# Designing a minibinder for a bacterial TIGR00296 family protein

Target, a bacterial TIGR00296 family protein: MEKEKAKILINLARESIEKGLKGKMYEPENIDTSKEIKEEFNYKRGVFTSLYVYPEKKLRGCIGVPYPVYPLWKAVIISSYESAFCDPRFNPLKKEEFSKIVIELTILTEPEKLTGEPEDYINQIEIGKHGLIVQRGIFKGLLLPQVAIEWNFNEEEFLSETCLKAGLPDNAWKDKDTSVYRFSGILIKEKEPFGEIEVKDLSSL

Starting binder: MKLTPEEILAILAFLGLLGFEPPSGETPEEIVARLSDDQIRRALELIRDGRFIADSDAFDRFVRARRELARR

The predicted pose of the binder on its target:
């Protein structure tokens, strides 16, 4: 994704949060999104919006949907609003905080379910390319591709740690009742509040 | 607020509190009882709407601490 397009998506995230600070409902229709932006970003993607306190880089909120159920422009609006105001781990974002956070957008490829027997999963995961989703009933968790690089996980460790993230035993991926998905994507981040945008391809770490 | 056992498990799994070894060995009912009614309501709404919490910063710190202990 070109930096100019990535900047448009960050601005859309900022607008969504700003409207929420003014008491607007998070309804996507309440955001004045141009026809050109809707046409450019009409393709469906999973999105997460991560908010961090700057400069400490302390988590301030992160809500999203990893599955491609909304057009990208709409997914960014929804995820940004919910990360700022609906994350149960934090109080709703306050006006005085708006200039003191940085935004990171994670745009996912369509998650692909791993197939065959669990021992075949290891061959379907590429460290430095794929993130993982683990889901068993109400238990669900997701780890991004860079997590495996940062922690130097092999494929089995990555599966185990994603299970732990979901609130499951570390070997839950071996059960047929556990669904495992691989994905990749891109990361768009502000280096500082309202500042320079960096784009990373998560598929070639 | 009155919660079913399924709702308790769903809230704790969503917040990343289920399967995390608490220092006190608390039951799921005890852990959820420390959440405010507003936190519970917001979590249930997000769960119903198919949302995930993707940030793993607290979990990444937990993994880091666990690996440091294993090196000693």
């Amino acid at each position: 994704m070109e930096k100019e397009k990535a900047k448009i998506l960050i601005n859309l995230a900022r607008e969504s949060i700003e409207k929420g600070l003014k008491g607007k409902m998070y309804e996507p229709e309440n955001i004045d999104t141009s026809k050109e932006i809707k046409e450019e970003f009409n393709y469906k993607r999973g999105v997460f919006t991560s908010l961090y306190v700057y400069p400490e880089k302390k988590l301030r909120g992160c809500i999203g949907v990893p599955y491609p159920v909304y057009p990208l422009w709409k997914a960014v609006i929804i995820s940004s609003y919910e990360s700022a105001f609906c994350d149960p781990r934090f109080n709703p974002l306050k006006k005085e905080e708006f200039s003191k956070i940085v935004i990171e957008l994670t745009i996912l490829t369509e998650p692909e379910k791993l197939t065959g027997e669990p021992e075949d999963y290891i061959n379907q995961i590429e460290i430095g390319k794929h993130g993982l989703i683990v889901q068993r009933g109400i238990f669900k968790g997701l780890l991004l591709p860079q997590v495996a690089i940062e922690w130097n996980f092999n494929e089995e460790e990555f599966l185990s740690e994603t299970c732990l993230k979901a609130g499951l035993p570390d070997n839950a991926w071996k059960d047929k009742d556990t669904s495992v998905y691989r994905f990749s994507g891109i990361l768009i981040k502000e280096k500082e509040p309202f500042g320079e945008i960096e784009v990373k391809d998560l598929s070639s770490l | 607020m009155k919660l079913t056992p399924e709702e308790i498990l769903a809230i704790l799994a969503f917040l990343g509190l289920l399967g995390f070894e608490p220092p006190s060995g608390e039951t799921p009912e005890e852990i959820v009882a420390r959440l405010s009614d507003d936190q519970i309501r917001r979590a249930l709404e997000l769960i119903r709407d198919g949302r995930f919490i993707a940030d793993s910063d607290a979990f990444d710190r937990f993994v880091r601490a666990r690996r440091e202990l294993a090196r000693r």

Every structure and binding outcome described here came from computation rather than experiment.

## The binder's helix 3 and adjoining loop

Applied to the starting binder in trial 1, L46A was predicted to be highly detrimental to binding. The helix 3 leucine had rested against the target's I63 and P88, whereas alanine only grazed I63, suggesting that this hydrophobic patch needed a longer side chain. The parent sequence, meaning the best design so far, was unchanged.

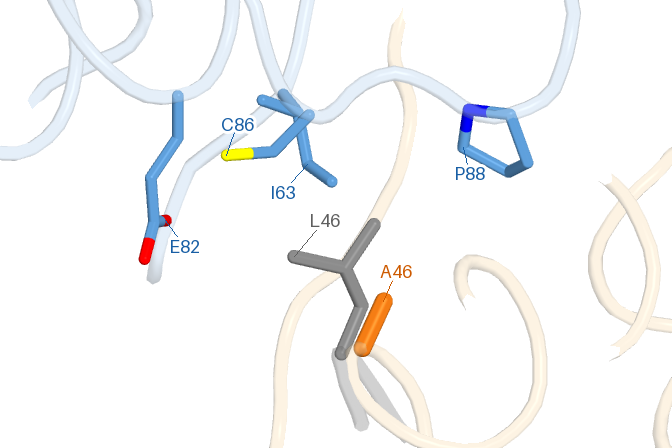
L46A near target I63, E82, C86 and P88, with the old side chain gray, the new one orange and target residues blue. Here and below, any dashes link polar atoms that lie close in one sampled model; the discussion ignores those that don't recur across predictions.

When R51Q was introduced in trial 2, predicted binding weakened sharply. The loop arginine had lain against target I63 and V65 and formed a salt bridge with E82. The variant had no reliable pose, probably because glutamine lacked both the charge and the reach.

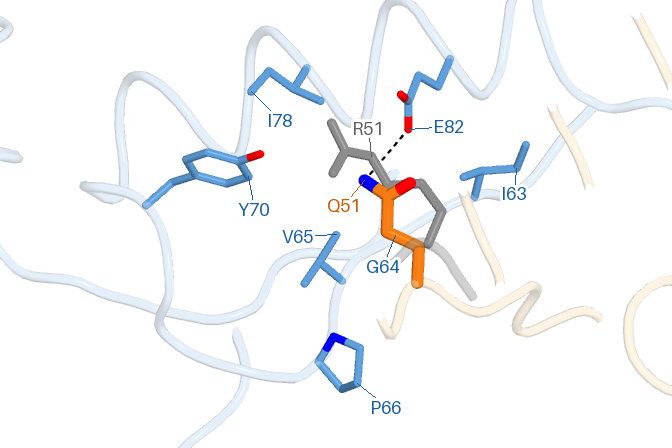
R51Q near target I63, V65 and E82.

Trial 3 combined R42N, L46F, D60E and R67M, and the computed verdict was strongly destabilizing for binding. In the parent sequence, R42 and L46 had met target P88, while D60 and R67 in helix 4 had met target W151. The variant could not be placed with confidence, and no single mutation could be blamed.

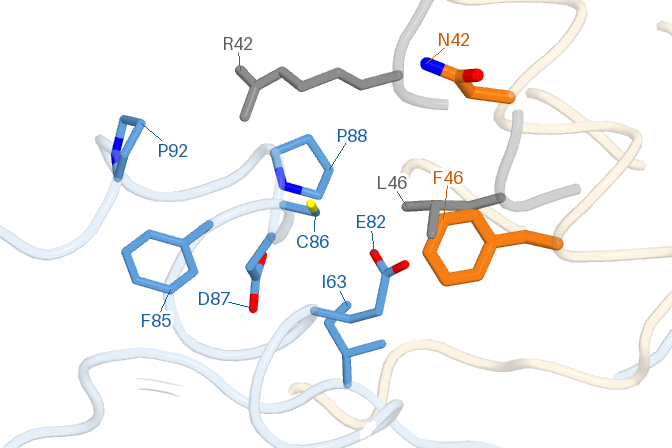
L46F and R42N near target I63, C86 and P88.

The A43V mutation in trial 4 compromised predicted affinity. Valine pressed against target P88, which alanine had only brushed, but binder Q39 lost its hydrogen bond to that proline's backbone and binder I53 lost contact with target I63. The added bulk may have displaced neighboring residues.

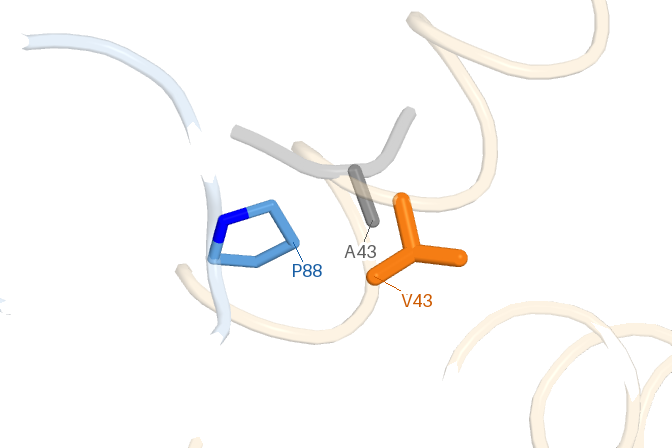
A43V beside target P88.

Applied together in trial 5, R42H and R51I were predicted to be very harmful to binding. No dependable pose emerged. Isoleucine could not reproduce the salt bridge to target E82, a likely contributor, although the histidine's effect could not be separated.

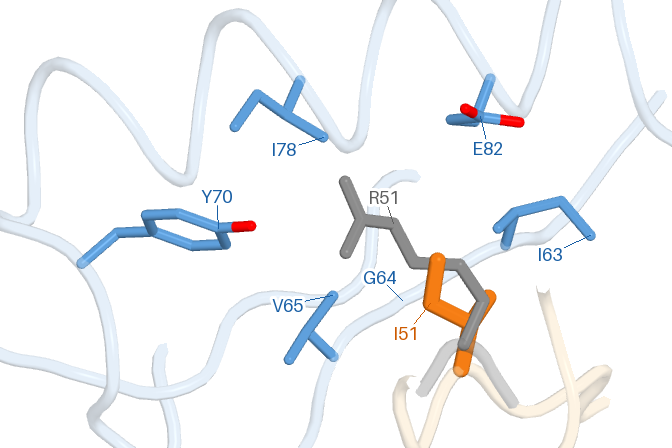
R51I near target I63, V65 and E82.

## The loop and its flanking helices

With A43F, G50K, D55Y and F59I introduced in trial 6, predicted binding became much weaker. Binder A43 and G50 had scarcely reached the target, while D55 had contacted target L59 and C62, and F59 had contacted target L143, E161 and K165. Crowding at position 43 was one possibility, but the uncertain pose left the cause open.

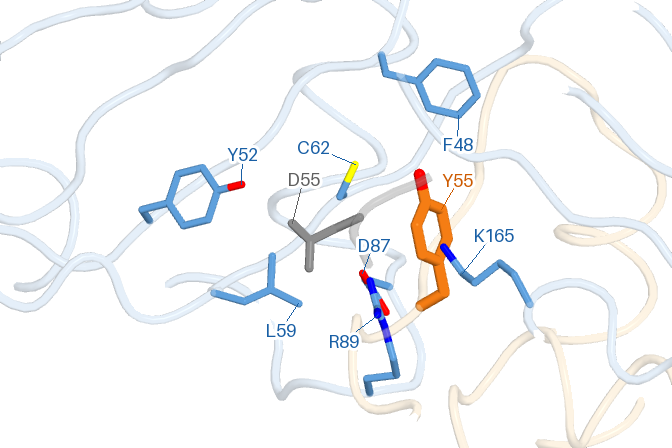
D55Y near target Y52, L59, C62 and R89, with the variant overlaid on the earlier design's pose.

For A13F with R51L in trial 7, the computed verdict was severely destabilizing for binding, with no trustworthy pose. Binder A13, in helix 1, had only skimmed target A166, and its contribution was unresolved. Like glutamine and isoleucine, leucine at position 51 offered target E82 no opposite charge.

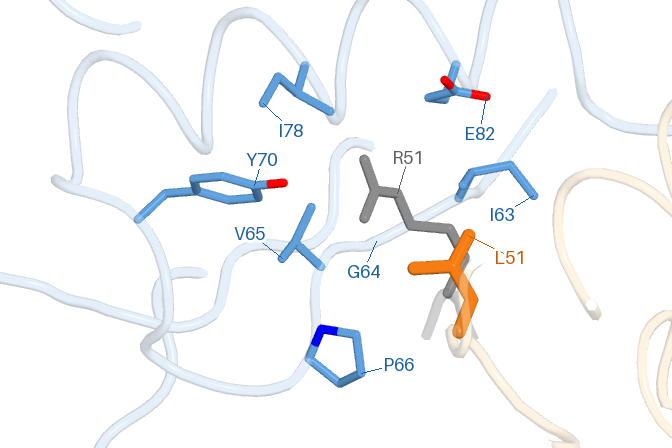
R51L near target I63, V65 and E82.

The R42L, F52L, I53Y and V63L mutations in trial 8 greatly compromised predicted affinity. Binder F52 had nestled among target F48, P66, Y67, I133 and K140, a site that leucine might have underfilled. Without a credible pose, however, the mutations' effects could not be distinguished. The starting binder remained the parent sequence.

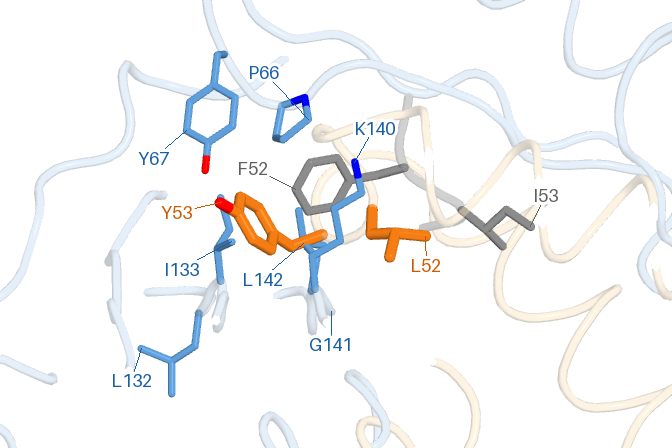
F52L and I53Y near target P66, Y67, I133 and K140, with the variant overlaid on the earlier design's pose.

Applied in trial 9, E6H and A54G were predicted to be beneficial for binding. The helix 1 histidine settled against target I138, which glutamate had hardly touched. In the loop, glycine gave up alanine's contact with target F48, but its backbone hydrogen-bonded to R89 and to the backbone of C62. Binder D55 also gained a backbone hydrogen bond to target R89. Glycine may have let the loop approach more closely, although neither mutation was tested alone. Both entered the parent sequence.

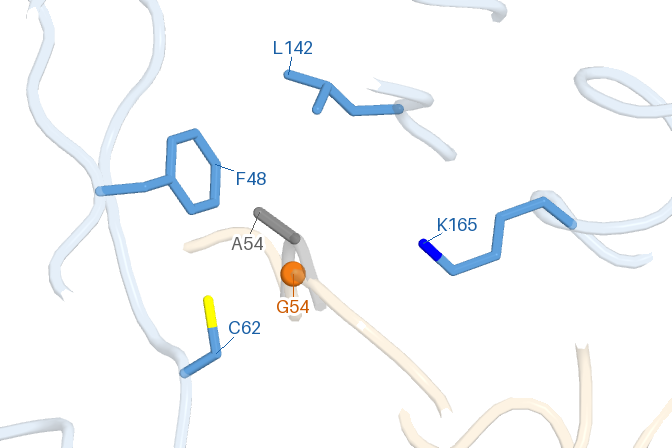
A54G near target F48, C62, L142 and K165.

When A43L was introduced in trial 10, predicted binding fell steeply. Alanine already sat against target P88 in the new parent sequence. Leucine kept that contact, but binder R42 lost its hydrogen bonds to the backbone of target D87 and F90. As with valine, a larger side chain appeared to disturb its neighbors, and alanine was retained.

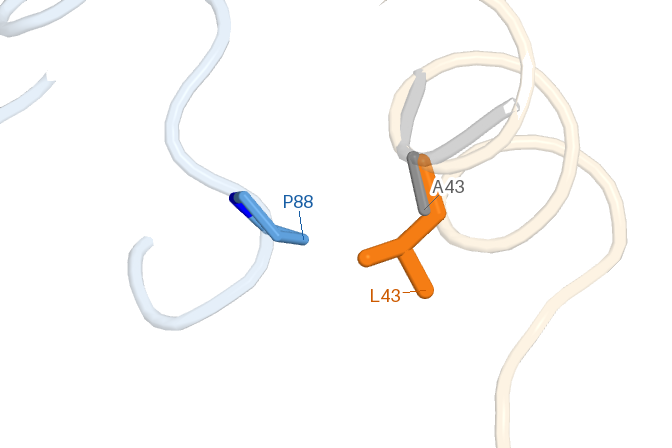
A43L beside target P88.

## Helix 4 and the wider interface

For V63I in trial 11, the computed verdict was stabilizing for binding. Like valine, isoleucine lay against target W151 and F153, while binder D57 newly contacted target L59 and binder F59 reached target L164. The extra carbon may have seated helix 4 more snugly against the aromatic rings. V63I was carried forward.

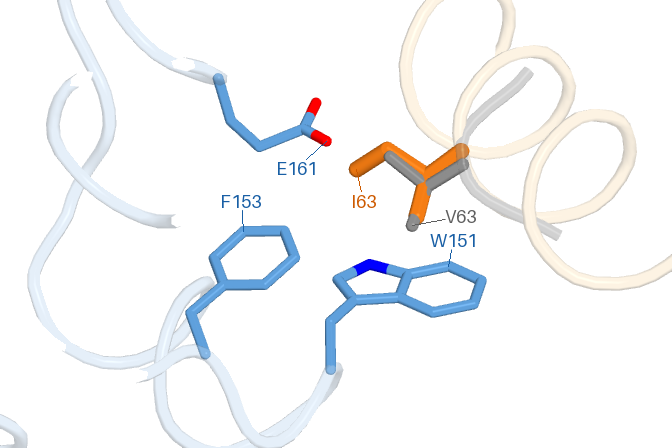
V63I near target W151, F153 and E161.

The A13I, G16H, F52W and D55E mutations in trial 12 boosted predicted affinity. Isoleucine added target I138 to alanine's contact with F139, and binder L9 also reached I138, while H16 only grazed target K165. Tryptophan kept most of phenylalanine's partners and the backbone hydrogen bond with target G64, gaining Q135 and losing L142. Binder E55 stayed against target L59 and C62 but lost aspartate's hydrogen bond to Y52. Fuller hydrophobic packing may have explained the gain, though no mutation could be credited individually. All four joined the parent sequence.

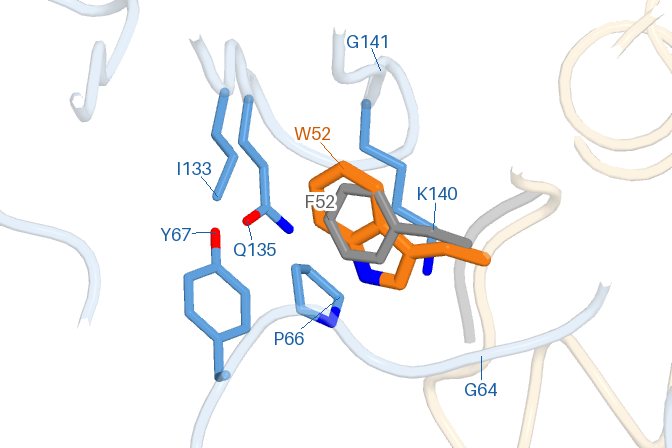
F52W near target G64, P66, Y67, I133, Q135 and K140.

Applied in trial 13, L9N, I13V, L46A and E55N were predicted to be markedly detrimental to binding, and the pose became unreliable. L46A had already fared badly alone and was a plausible cause. The polar N9 and shorter V13 may also have covered target I138 and F139 less well. The parent sequence was kept.

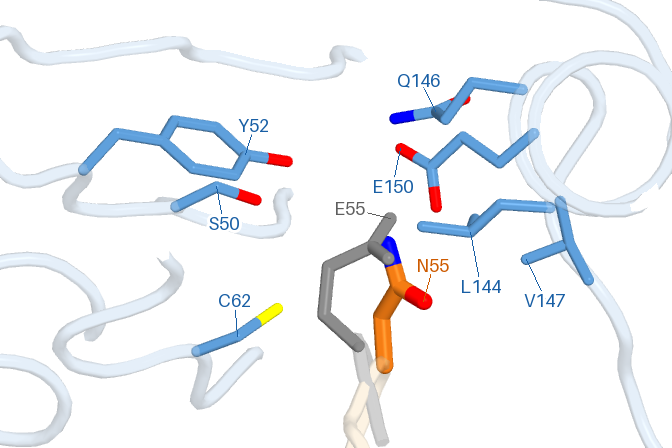
E55N near target S50, Y52, C62 and E150.

With H16Y, E55R, D57W and R67F introduced in trial 14, predicted binding weakened greatly. Binder R55 formed salt bridges with target E104 and E150, and W57 reached target F90. However, Y16 found no stable partner, and F67 only skimmed target W151 and F153, where arginine had packed. Helix 1 also lost contacts with target I138 and F139. These losses apparently outweighed the new interactions, and the parent sequence stood.

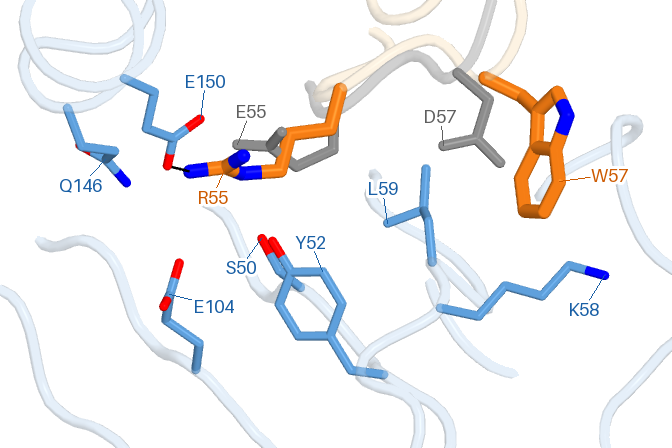
E55R and D57W near target Y52, L59, E104 and E150.

Trial 15 combined E55Q, F62A, I63L and R66L, and the computed verdict was strongly destabilizing for binding. Binder Q55 gained hydrogen bonds to target S50 and Y52. Yet A62, L63 and L66 all lacked lasting contacts, forfeiting the packing on target L164, W151 and F153 and the salt bridge to E161. A loosened helix 4 was the likely explanation, and none of these mutations was kept.

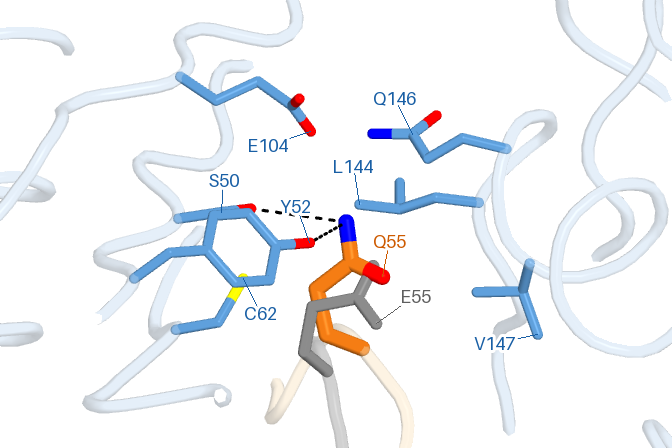
E55Q near target S50, Y52, C62 and L144.

## What the target wants from a binder

The best design was that of trial 12, carrying E6H, A13I, G16H, F52W, A54G, D55E and V63I. It had a confidently modelled interface and was predicted to bind far better than the starting binder.

Final binder: MKLTPHEILAILIFLHLLGFEPPSGETPEEIVARLSDDQIRRALELIRDGRWIGESDAFDRFIRARRELARR

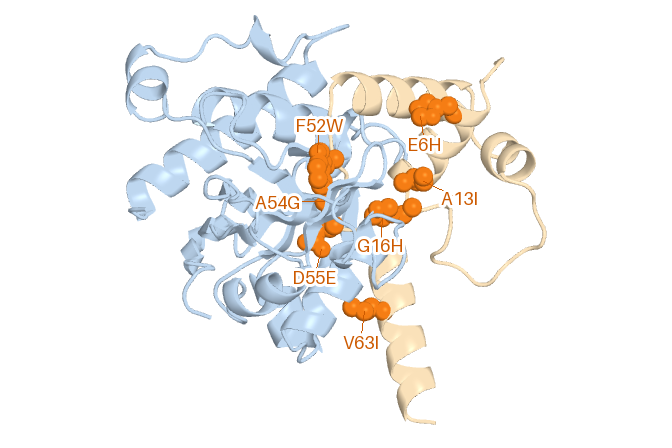
The final complex, with the target pale blue, the binder pale orange and side chains that differ from the start as orange spheres.

Around target I63, E82 and P88, the predictions favored a binder with hydrophobic L46, small A43 and positively charged R51, with Q39 and R42 hydrogen-bonding to the target's backbone. In the loop, they favored an aromatic residue at position 52 and glycine at 54, whose backbones paired with target G64 and C62. In helix 1, aliphatic L9 and I13 covered target I138 and F139. Support for these loop and helix 1 choices came only from combined mutations.

In helix 4, the predictions favored isoleucine over valine at position 63, against target W151 and F153. It was flanked by binder F59 and F62 on target L164, R66 paired with target E161, and R67 on the same aromatic rings.

The predictions argued against enlarging binder position 43, shortening L46 or removing the charge at 51. New polar contacts at position 55 did not rescue variants that had lost their hold elsewhere.